The target is a bacterial gluconokinase.

Target sequence: MENNKILWVVMGVSGCGKSTVGQALALARGVPFIEGDEYHPASNVAKMSAGQPLDDDDRADWLRALRTEVRGARDSGTGLVLSCSALKRGYRDLLREADPALRFAHLDGPRALIAARMQARVDHYMPPSLLDSQFRDLQPLQADEAGISLDIRLAPADLVAAILGNERGRPDAGG

Starting binder: MTLSRILFLFFNGEITRKEFKEFAREYIKEHYSEEAAEKFDSLSLKEAVKFAAKLYDDSKRNR

Folding the sequences together gives this model.
């Protein structure tokens, strides 16, 4: 009986609320929450601490570590919510290798809104150009990808409710 | 929360310098020692970032 253990990735650019919404969703479902940033290899951390951006090869090792976690959750039947930017389709495809039913919740919002939310907190490390590069990398969910895109103007509780509503509308058989 | 998560929150602009110092210090105190946390506090922001990254790297190599 595994009828409603859909695994979710909460995705989007920095500052969109991935961890807040992901934690709330995991709590509402009574499943584990994994923070994707905790799975970077030490080389990625060292590179970023030296001011160097990560490339696709750097992210591939990170994404493979997350794929292992997704596979483990699928095999054990625990459910899972994962916070991961997952900006490119290829990154999402790599994660889906662990679970073909993996769904993505894209917390989507205009650059200006996200920038304003981040700028309200003075003394930030990230220069504005990094957010620009994330939006350039972003490949929105495509029609053949299971999941939902949601407007970040909604409150976190409403975002969680919309995600749970997606499960009801796209059940794996029993919904 | 690991040092990797704390560092990436800071790199991505999701926490302030003050929050970074607070979260990282608490993690270092809990998982290493009060002495290491005091060393971390004594460093400039740039050196504190490097110190935390080094601790994370060491934890990965010794496992």
């Amino acid at each position: 009986m595994e009828n409603n253990k859909i695994l979710w990735v909460v995705m989007g650019v920095s500052g969109c609320g991935k961890s807040t919404v992901g934690q709330a969703l995991a709590l509402a479902r009574g499943v584990p929450f994994i923070e994707g940033d905790e799975y970077h290899p030490a080389s990625n951390v060292a590179k970023m601490s030296a001011g160097q951006p990560l490339d696709d090869d750097d992210r591939a090792d990170w994404l493979r570590a997350l794929r292992t976690e997704v596979r483990g959750a699928r095999d054990s039947g625990t459910g899972l919510v994962l916070s991961c930017s997952a900006l490119k389709r290829g990154y999402r495809d790599l994660l889906r290798e662990a679970d073909p039913a993996l769904r993505f919740a894209h917390l989507d919002g205009p650059r200006a809104l996200i920038a304003a939310r981040m700028q309200a907190r003075v003394d930030h490390y990230m220069p504005p150009s990094l957010l620009d590069s994330q939006f350039r990398d972003l490949q929105p969910l495509q029609a053949d990808e299971a999941g939902i895109s949601l407007d970040i103007r909604l409150a976190p509780a409403d975002l969680v409710a919309a995600i749970l509503g997606n499960e009801r509308g796209r059940p794996d058989a029993g919904g | 929360m690991t040092l990797s998560r704390i560092l990436f929150l800071f790199f991505n602009g999701e926490i302030t310098r003050k929050e970074f110092k607070e979260f990282a210090r608490e993690y270092i105190k809990e998982h290493y020692s009060e002495e290491a946390a005091e060393k971390f506090d004594s460093l400039s922001l740039k050196e504190a970032v490097k110190f935390a990254a080094k601790l994370y790297d060491d934890s990965k190599r010794n496992r």

The structures and every change in binding described here come from computational prediction, and none has been checked by experiment.

The first round makes the swap G13Q in a binder loop, and the variant ranks lower than the starting design. G13 only grazes the target's M118 and M126, and with glutamine there the binder can no longer be placed reliably. Glycine needs little room and allows backbone angles that other residues resist, so this loop may depend on either property.

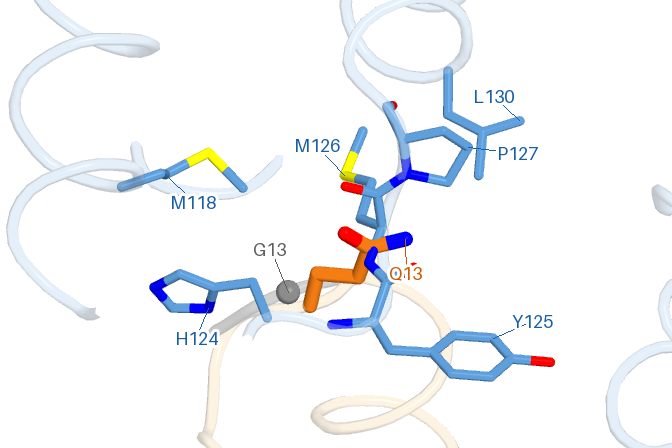
G13Q overlaid on the earlier pose near the target's M118, Y125 and M126, with the old side chain in gray, the new one in orange and target residues in blue. Here and below, any dashes link polar atoms that lie close in one sampled model; the text goes by what most predictions agree on, which may be fewer bonds.

Next comes E19N, in the binder's second helix, which is far inferior by the score. E19 forms a salt bridge with the target's R121. Asparagine is shorter and uncharged, so it cannot reproduce that pairing, and the variant has no dependable binding position.

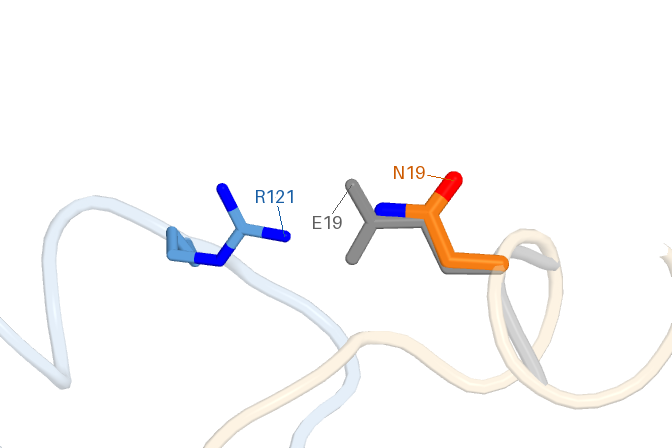
E19N overlaid on the earlier pose beside the target's R121.

Round three combines F8D+E14D+Y56F and ranks much lower. In the starting design, the binder's F8 lies against the target's D37, H40, V45, M48 and L54, while its E14 touches the target's S14. Its Y56 hydrogen bonds to the backbone of target H40 and rests on A42 and V45. The variant's placement is uncertain. An aspartate in a largely greasy site next to the acidic D37 is a plausible cause, but the three swaps cannot be separated.

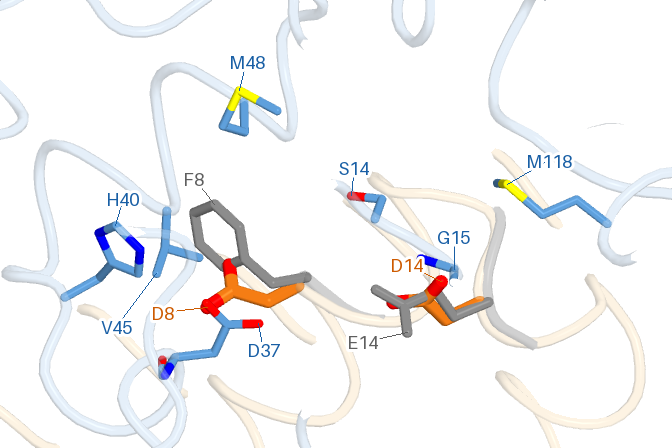
F8D and E14D overlaid on the earlier pose among the target's S14, D37, H40, V45 and M48.

E19L is predicted to be very harmful. Leucine generally suits a helix, but it offers no charge to the target's R121, and no reliable complex emerges. A polar and a nonpolar replacement have now both fared badly, which points to the lost salt bridge. The starting design remains the running best.

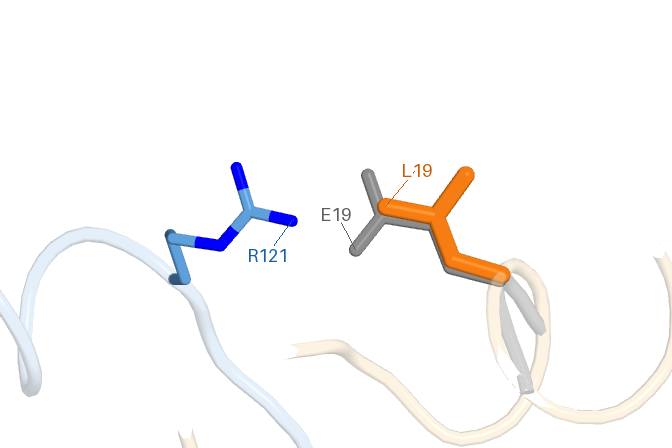
E19L overlaid on the earlier pose next to the target's R121.

S4V+L7F, both in the binder's first helix, is superior by the score. S4 hydrogen bonds to the backbone of the target's D37, whereas valine leans on the target's E38. L7 hardly reaches the target's V45, and the larger phenylalanine settles against it. Elsewhere, the binder's K18 gains a backbone hydrogen bond to target D123, and the binder's T2 loses touch with E38. Added nonpolar contact may outweigh the lost serine bond, though neither swap can be credited alone. Both are carried forward.

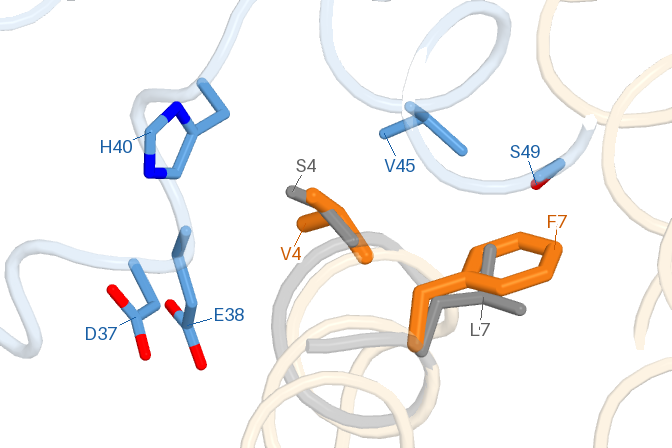
S4V and L7F with the target's D37, E38, H40, V45 and S49.

The charge reversal K60E, in the binder's fourth helix, ranks higher and joins the running best. Lysine simply rests against the target's A42. Glutamate keeps that contact and adds a hydrogen bond to the A42 backbone, while the binder's T2 returns to target E38. A carboxylate can accept a bond from a backbone NH, which a lysine side chain cannot, and this probably accounts for the gain.

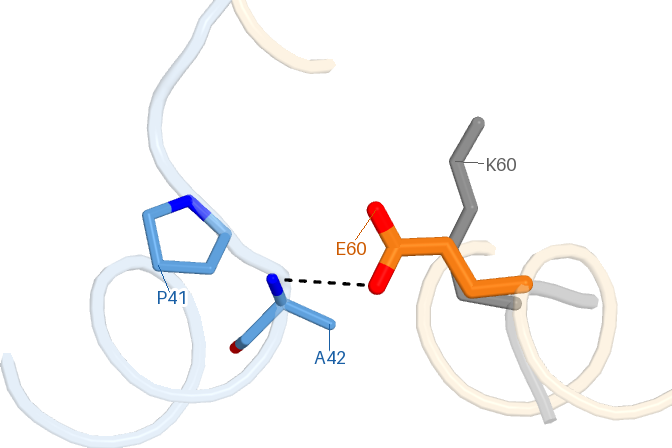
K60E beside the target's P41 and A42.

Round seven tries F8M+T16S+D57G, which is predicted to be harmless, with no clear benefit. Methionine keeps the contacts of F8 with the target's D37, H40 and M48 but misses L54. In the binder's loop, T16 lies against target V122 and D123, which serine only skims. Glycine likewise gives up most of the contact that the binder's D57 has with target A42, and T2 slips off E38 again. The design appears to tolerate this thinner interface, although the effects could offset one another. The swaps are not kept.

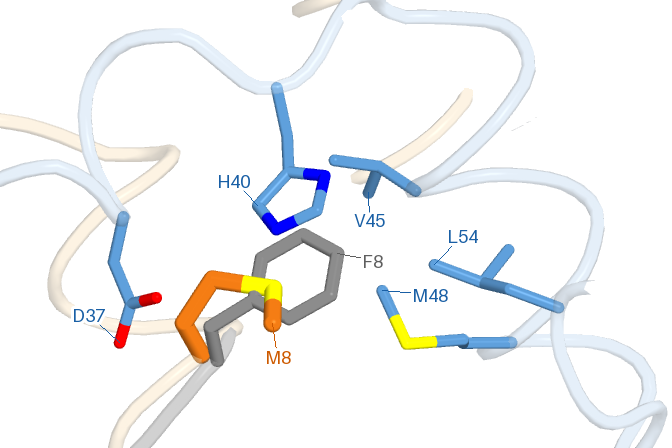
F8M among the target's D37, H40, V45, M48 and L54.

F8Y ranks far below the running best. The binder's F8 is surrounded by the target's D37, H40, M48 and L54, and adding just a hydroxyl to the ring leaves the binding position in doubt. A likely reading is that the site has little room for a polar tip, or no good partner for it.

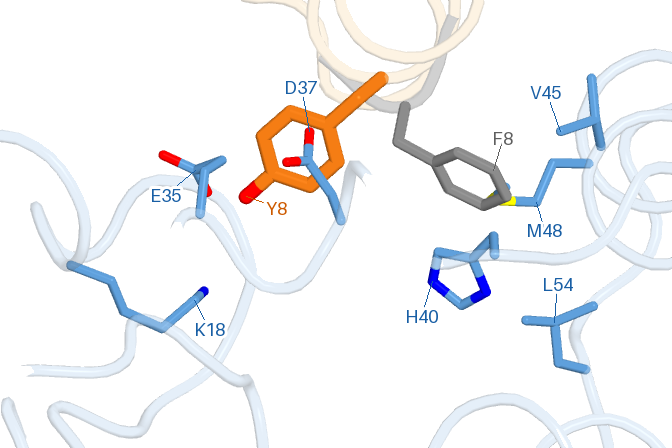
F8Y with the target's D37, H40, V45, M48 and L54.

E14R+E19D+E60G is greatly inferior by the score. The binder's E14 touches target S14 and bonds through its backbone to R121, E19 pairs with the charge of R121, and E60 bonds to the backbone of target A42. The variant reverses the first charge, shortens the reach of the second and removes the third side chain. With no trustworthy model of the complex, the loss cannot be assigned to any one swap.

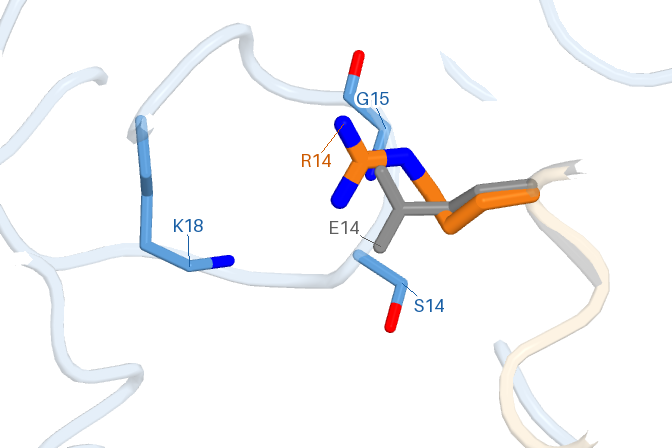
E14R overlaid on the earlier pose near the target's S14, G15 and K18.

Round ten makes E19V, and it ranks lower. The salt bridge to the target's R121 disappears, and valine finds no lasting partner in its place. The drop is smaller than with asparagine or leucine, though those were tried on an earlier design. Every replacement so far is consistent with a preference for glutamate's combination of length and negative charge.

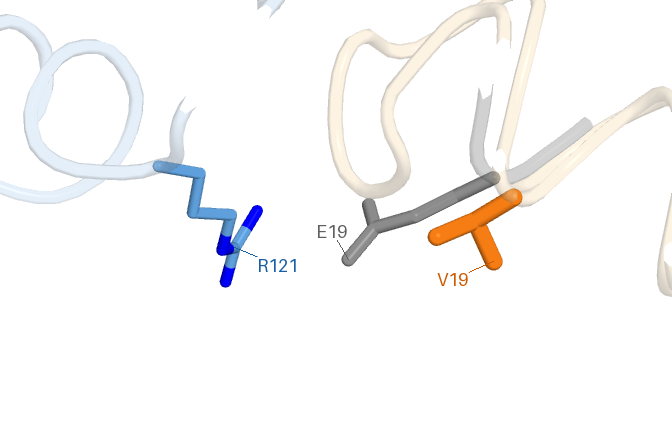
E19V beside the target's R121.

On its own, E14R is predicted to be harmful. The backbone hydrogen bond to the target's R121 survives, the side chain shifts from target S14 to G15, and the binder's N12 gains a backbone bond to S14. These contacts do not explain the decline. One possibility is that a positive charge is unwelcome so near R121.

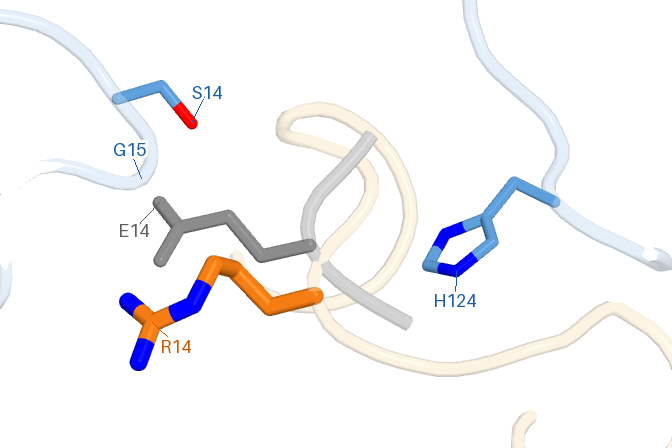
E14R near the target's S14, G15 and H124.

With F7Y, the design ranks much lower. The binder's F7 rests on the target's V45, whereas the tyrosine variant cannot be positioned with any certainty. Valine's side chain has nothing to offer a hydroxyl, so the cost may come from moving a polar group out of water and onto a greasy surface.

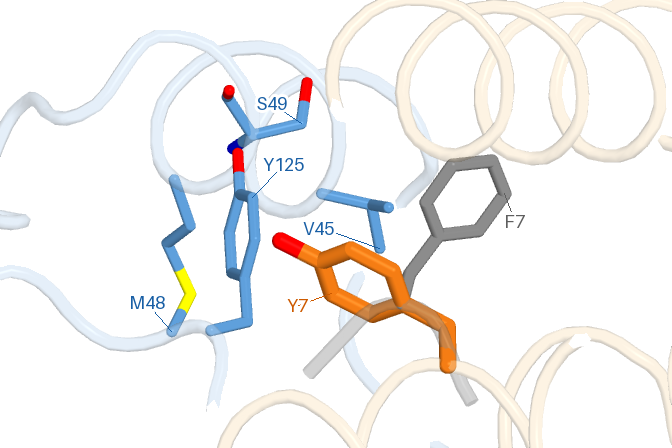
F7Y with the target's V45, M48, S49 and Y125.

F10L+E22K+D41A is superior by the score, and all three swaps enter the running best. In the binder's first helix, leucine takes over the contact of F10 with the target's Y125, so a ring is not required there. Binder positions 22 and 41, in the second and third helices, make no persistent contact with the target before or after. The binder's R17 gains a hydrogen bond to the backbone of target H124. The benefit could reflect a better seating of that target loop or a change within the binder, and no swap is isolated.

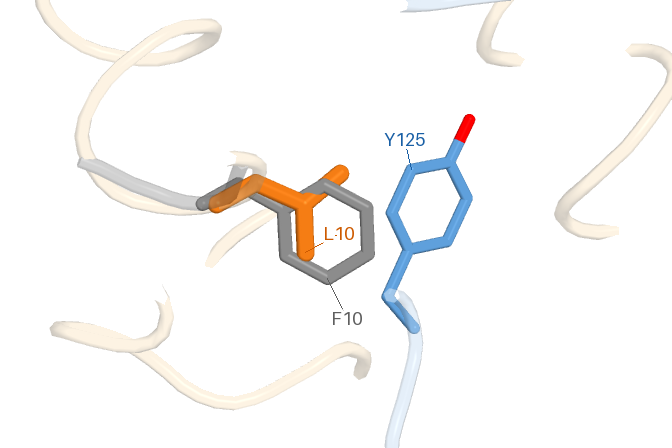
F10L against the target's Y125.

N12E, at the end of the binder's first helix, ranks lower. Both side chains touch the target's S14, but glutamate also brings a negative charge close to the target's D37. Repulsion between the two acids is the likely penalty, one that neutral asparagine avoids.

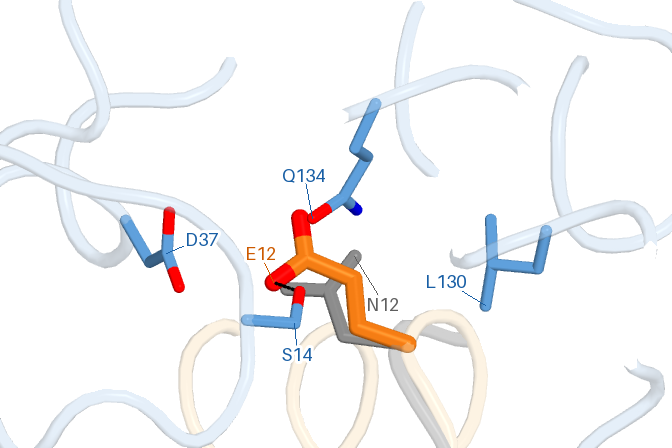
N12E near the target's S14, D37, L130 and Q134.

Round fifteen applies F8Y to the updated running best, and it is predicted to be strongly harmful. Tyrosine still meets the target's D37, H40 and M48 but loses L54. Methionine also loses L54 in round seven without an overall penalty, so that contact alone is an unconvincing explanation. The hydroxyl itself fits the evidence better, since methionine and phenylalanine are both nonpolar.

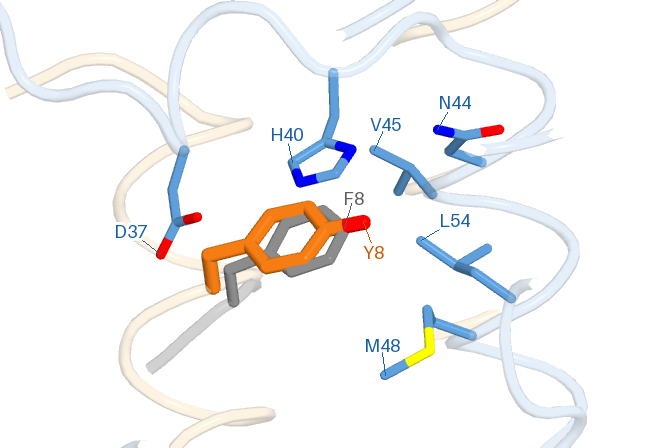
F8Y among the target's D37, H40, N44, V45, M48 and L54.

S59E, in the binder's fourth helix, ranks far higher and is carried forward. Neither serine nor glutamate holds a contact with the target, and the only new interaction is between the binder's F11 and the target's V45. The contacts hardly account for so large a gain. Glutamate favors helices more than serine does, so it may steady this part of the binder, or it may act through overall charge.

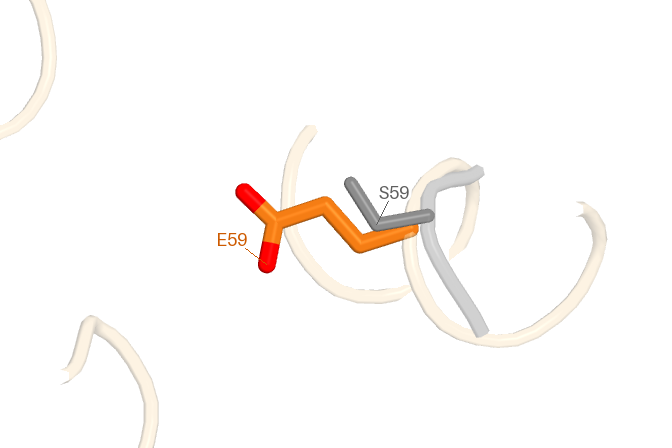
S59E, with no target residue close enough to be drawn.

Y56F is inferior by the score. Phenylalanine keeps the contacts with the target's A42 and V45 and adds P41, but it cannot make tyrosine's hydrogen bond to the backbone of target H40. That bond seems worth more than the extra contact. The comparison with binder positions 7 and 8 is useful, because the same hydroxyl is favored here, where it has a clear partner.

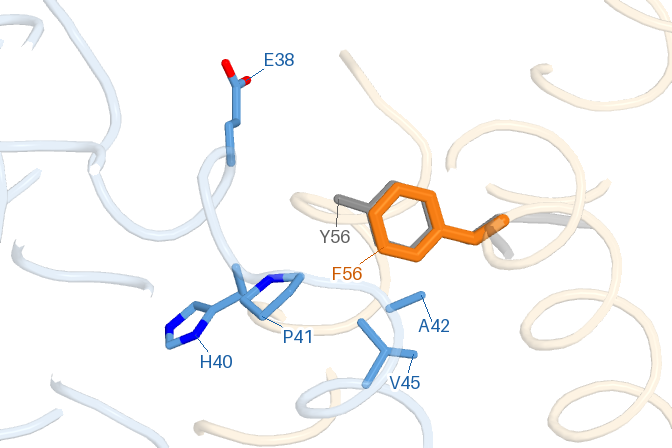
Y56F beside the target's H40, P41, A42 and V45.

A53M, also in the binder's fourth helix, ranks much lower. Alanine only brushes the target's V45 and S49. Methionine presses against V45 and A46, while the binder's V49 loses its contact with target S49. The longer side chain may wedge the two surfaces apart, so a new contact can come at the expense of the surrounding fit.

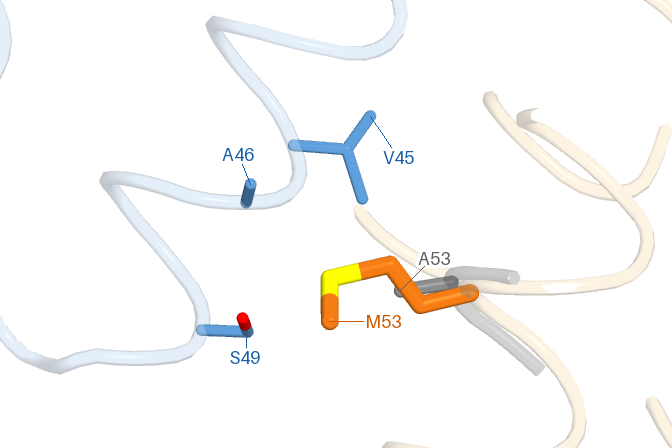
A53M with the target's V45, A46 and S49.

R5D+F8L+F11M, all in the binder's first helix, is predicted to be very harmful. R5 forms salt bridges with the target's E35 and D37, hydrogen bonds to S19 and lies along E38, so aspartate puts a negative charge into an acidic patch. The other swaps remove the F8 ring from its site by target H40 and M48, and the F11 ring from target V45, M48, S49, Y125 and M126. No convincing placement remains. The charge reversal is a natural suspect, but the swaps are only tested together.

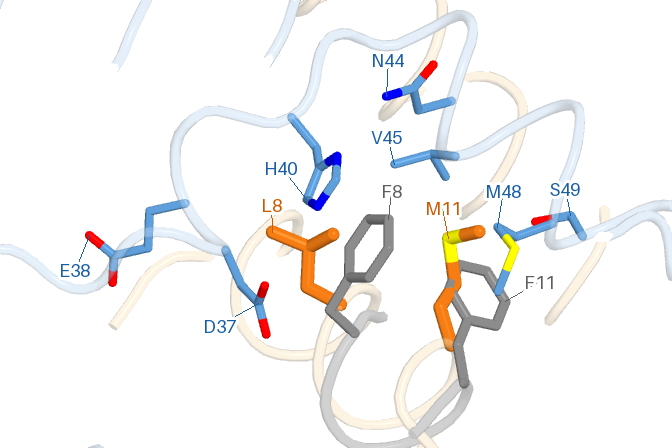
F8L and F11M overlaid on the earlier pose near the target's D37, H40, V45, M48 and S49.

The best design overall is the one from round sixteen, carrying S4V+L7F+F10L+E22K+D41A+S59E+K60E. It ranks far higher than the start, and its interface is predicted with confidence.

Final binder: MTLVRIFFLLFNGEITRKEFKKFAREYIKEHYSEEAAEKFASLSLKEAVKFAAKLYDDEERNR

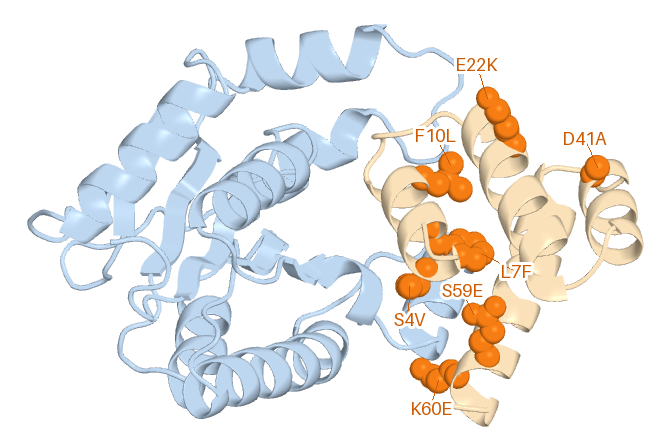
The whole final complex, with the target in pale blue, the binder in pale orange and the side chains that differ from the start as orange spheres.

For this target, the predictions favor a nonpolar center on the binder's first helix. F7, F8 and F11 together cover the target's V45, M48 and L54, with F11 and L10 reaching Y125. Methionine at binder position 8 appears tolerable, at least in combination, whereas tyrosine at 7 or 8 is strongly disfavored.

Around that center, the predictions favor polar groups matched to specific partners. The binder's R5 faces the target's acidic E35 and D37, and its neutral N12 hydrogen bonds to D37 in the final model. The binder's R17 forms a salt bridge with target D123, supported by backbone bonds from R17 and K18. The Y56 hydroxyl and the E60 carboxylate engage the target backbone at H40 and A42. Glutamate is also preferred at binder position 19, although its salt bridge to target R121 is not among the final model's contacts, and at 59, which does not touch the target.

The changes to avoid, by these predictions, are a larger residue in place of the binder's G13 or A53, an acid near the target's D37, arginine at binder position 14, and the removal of a polar group that matches its partner as E19 and Y56 do when tested.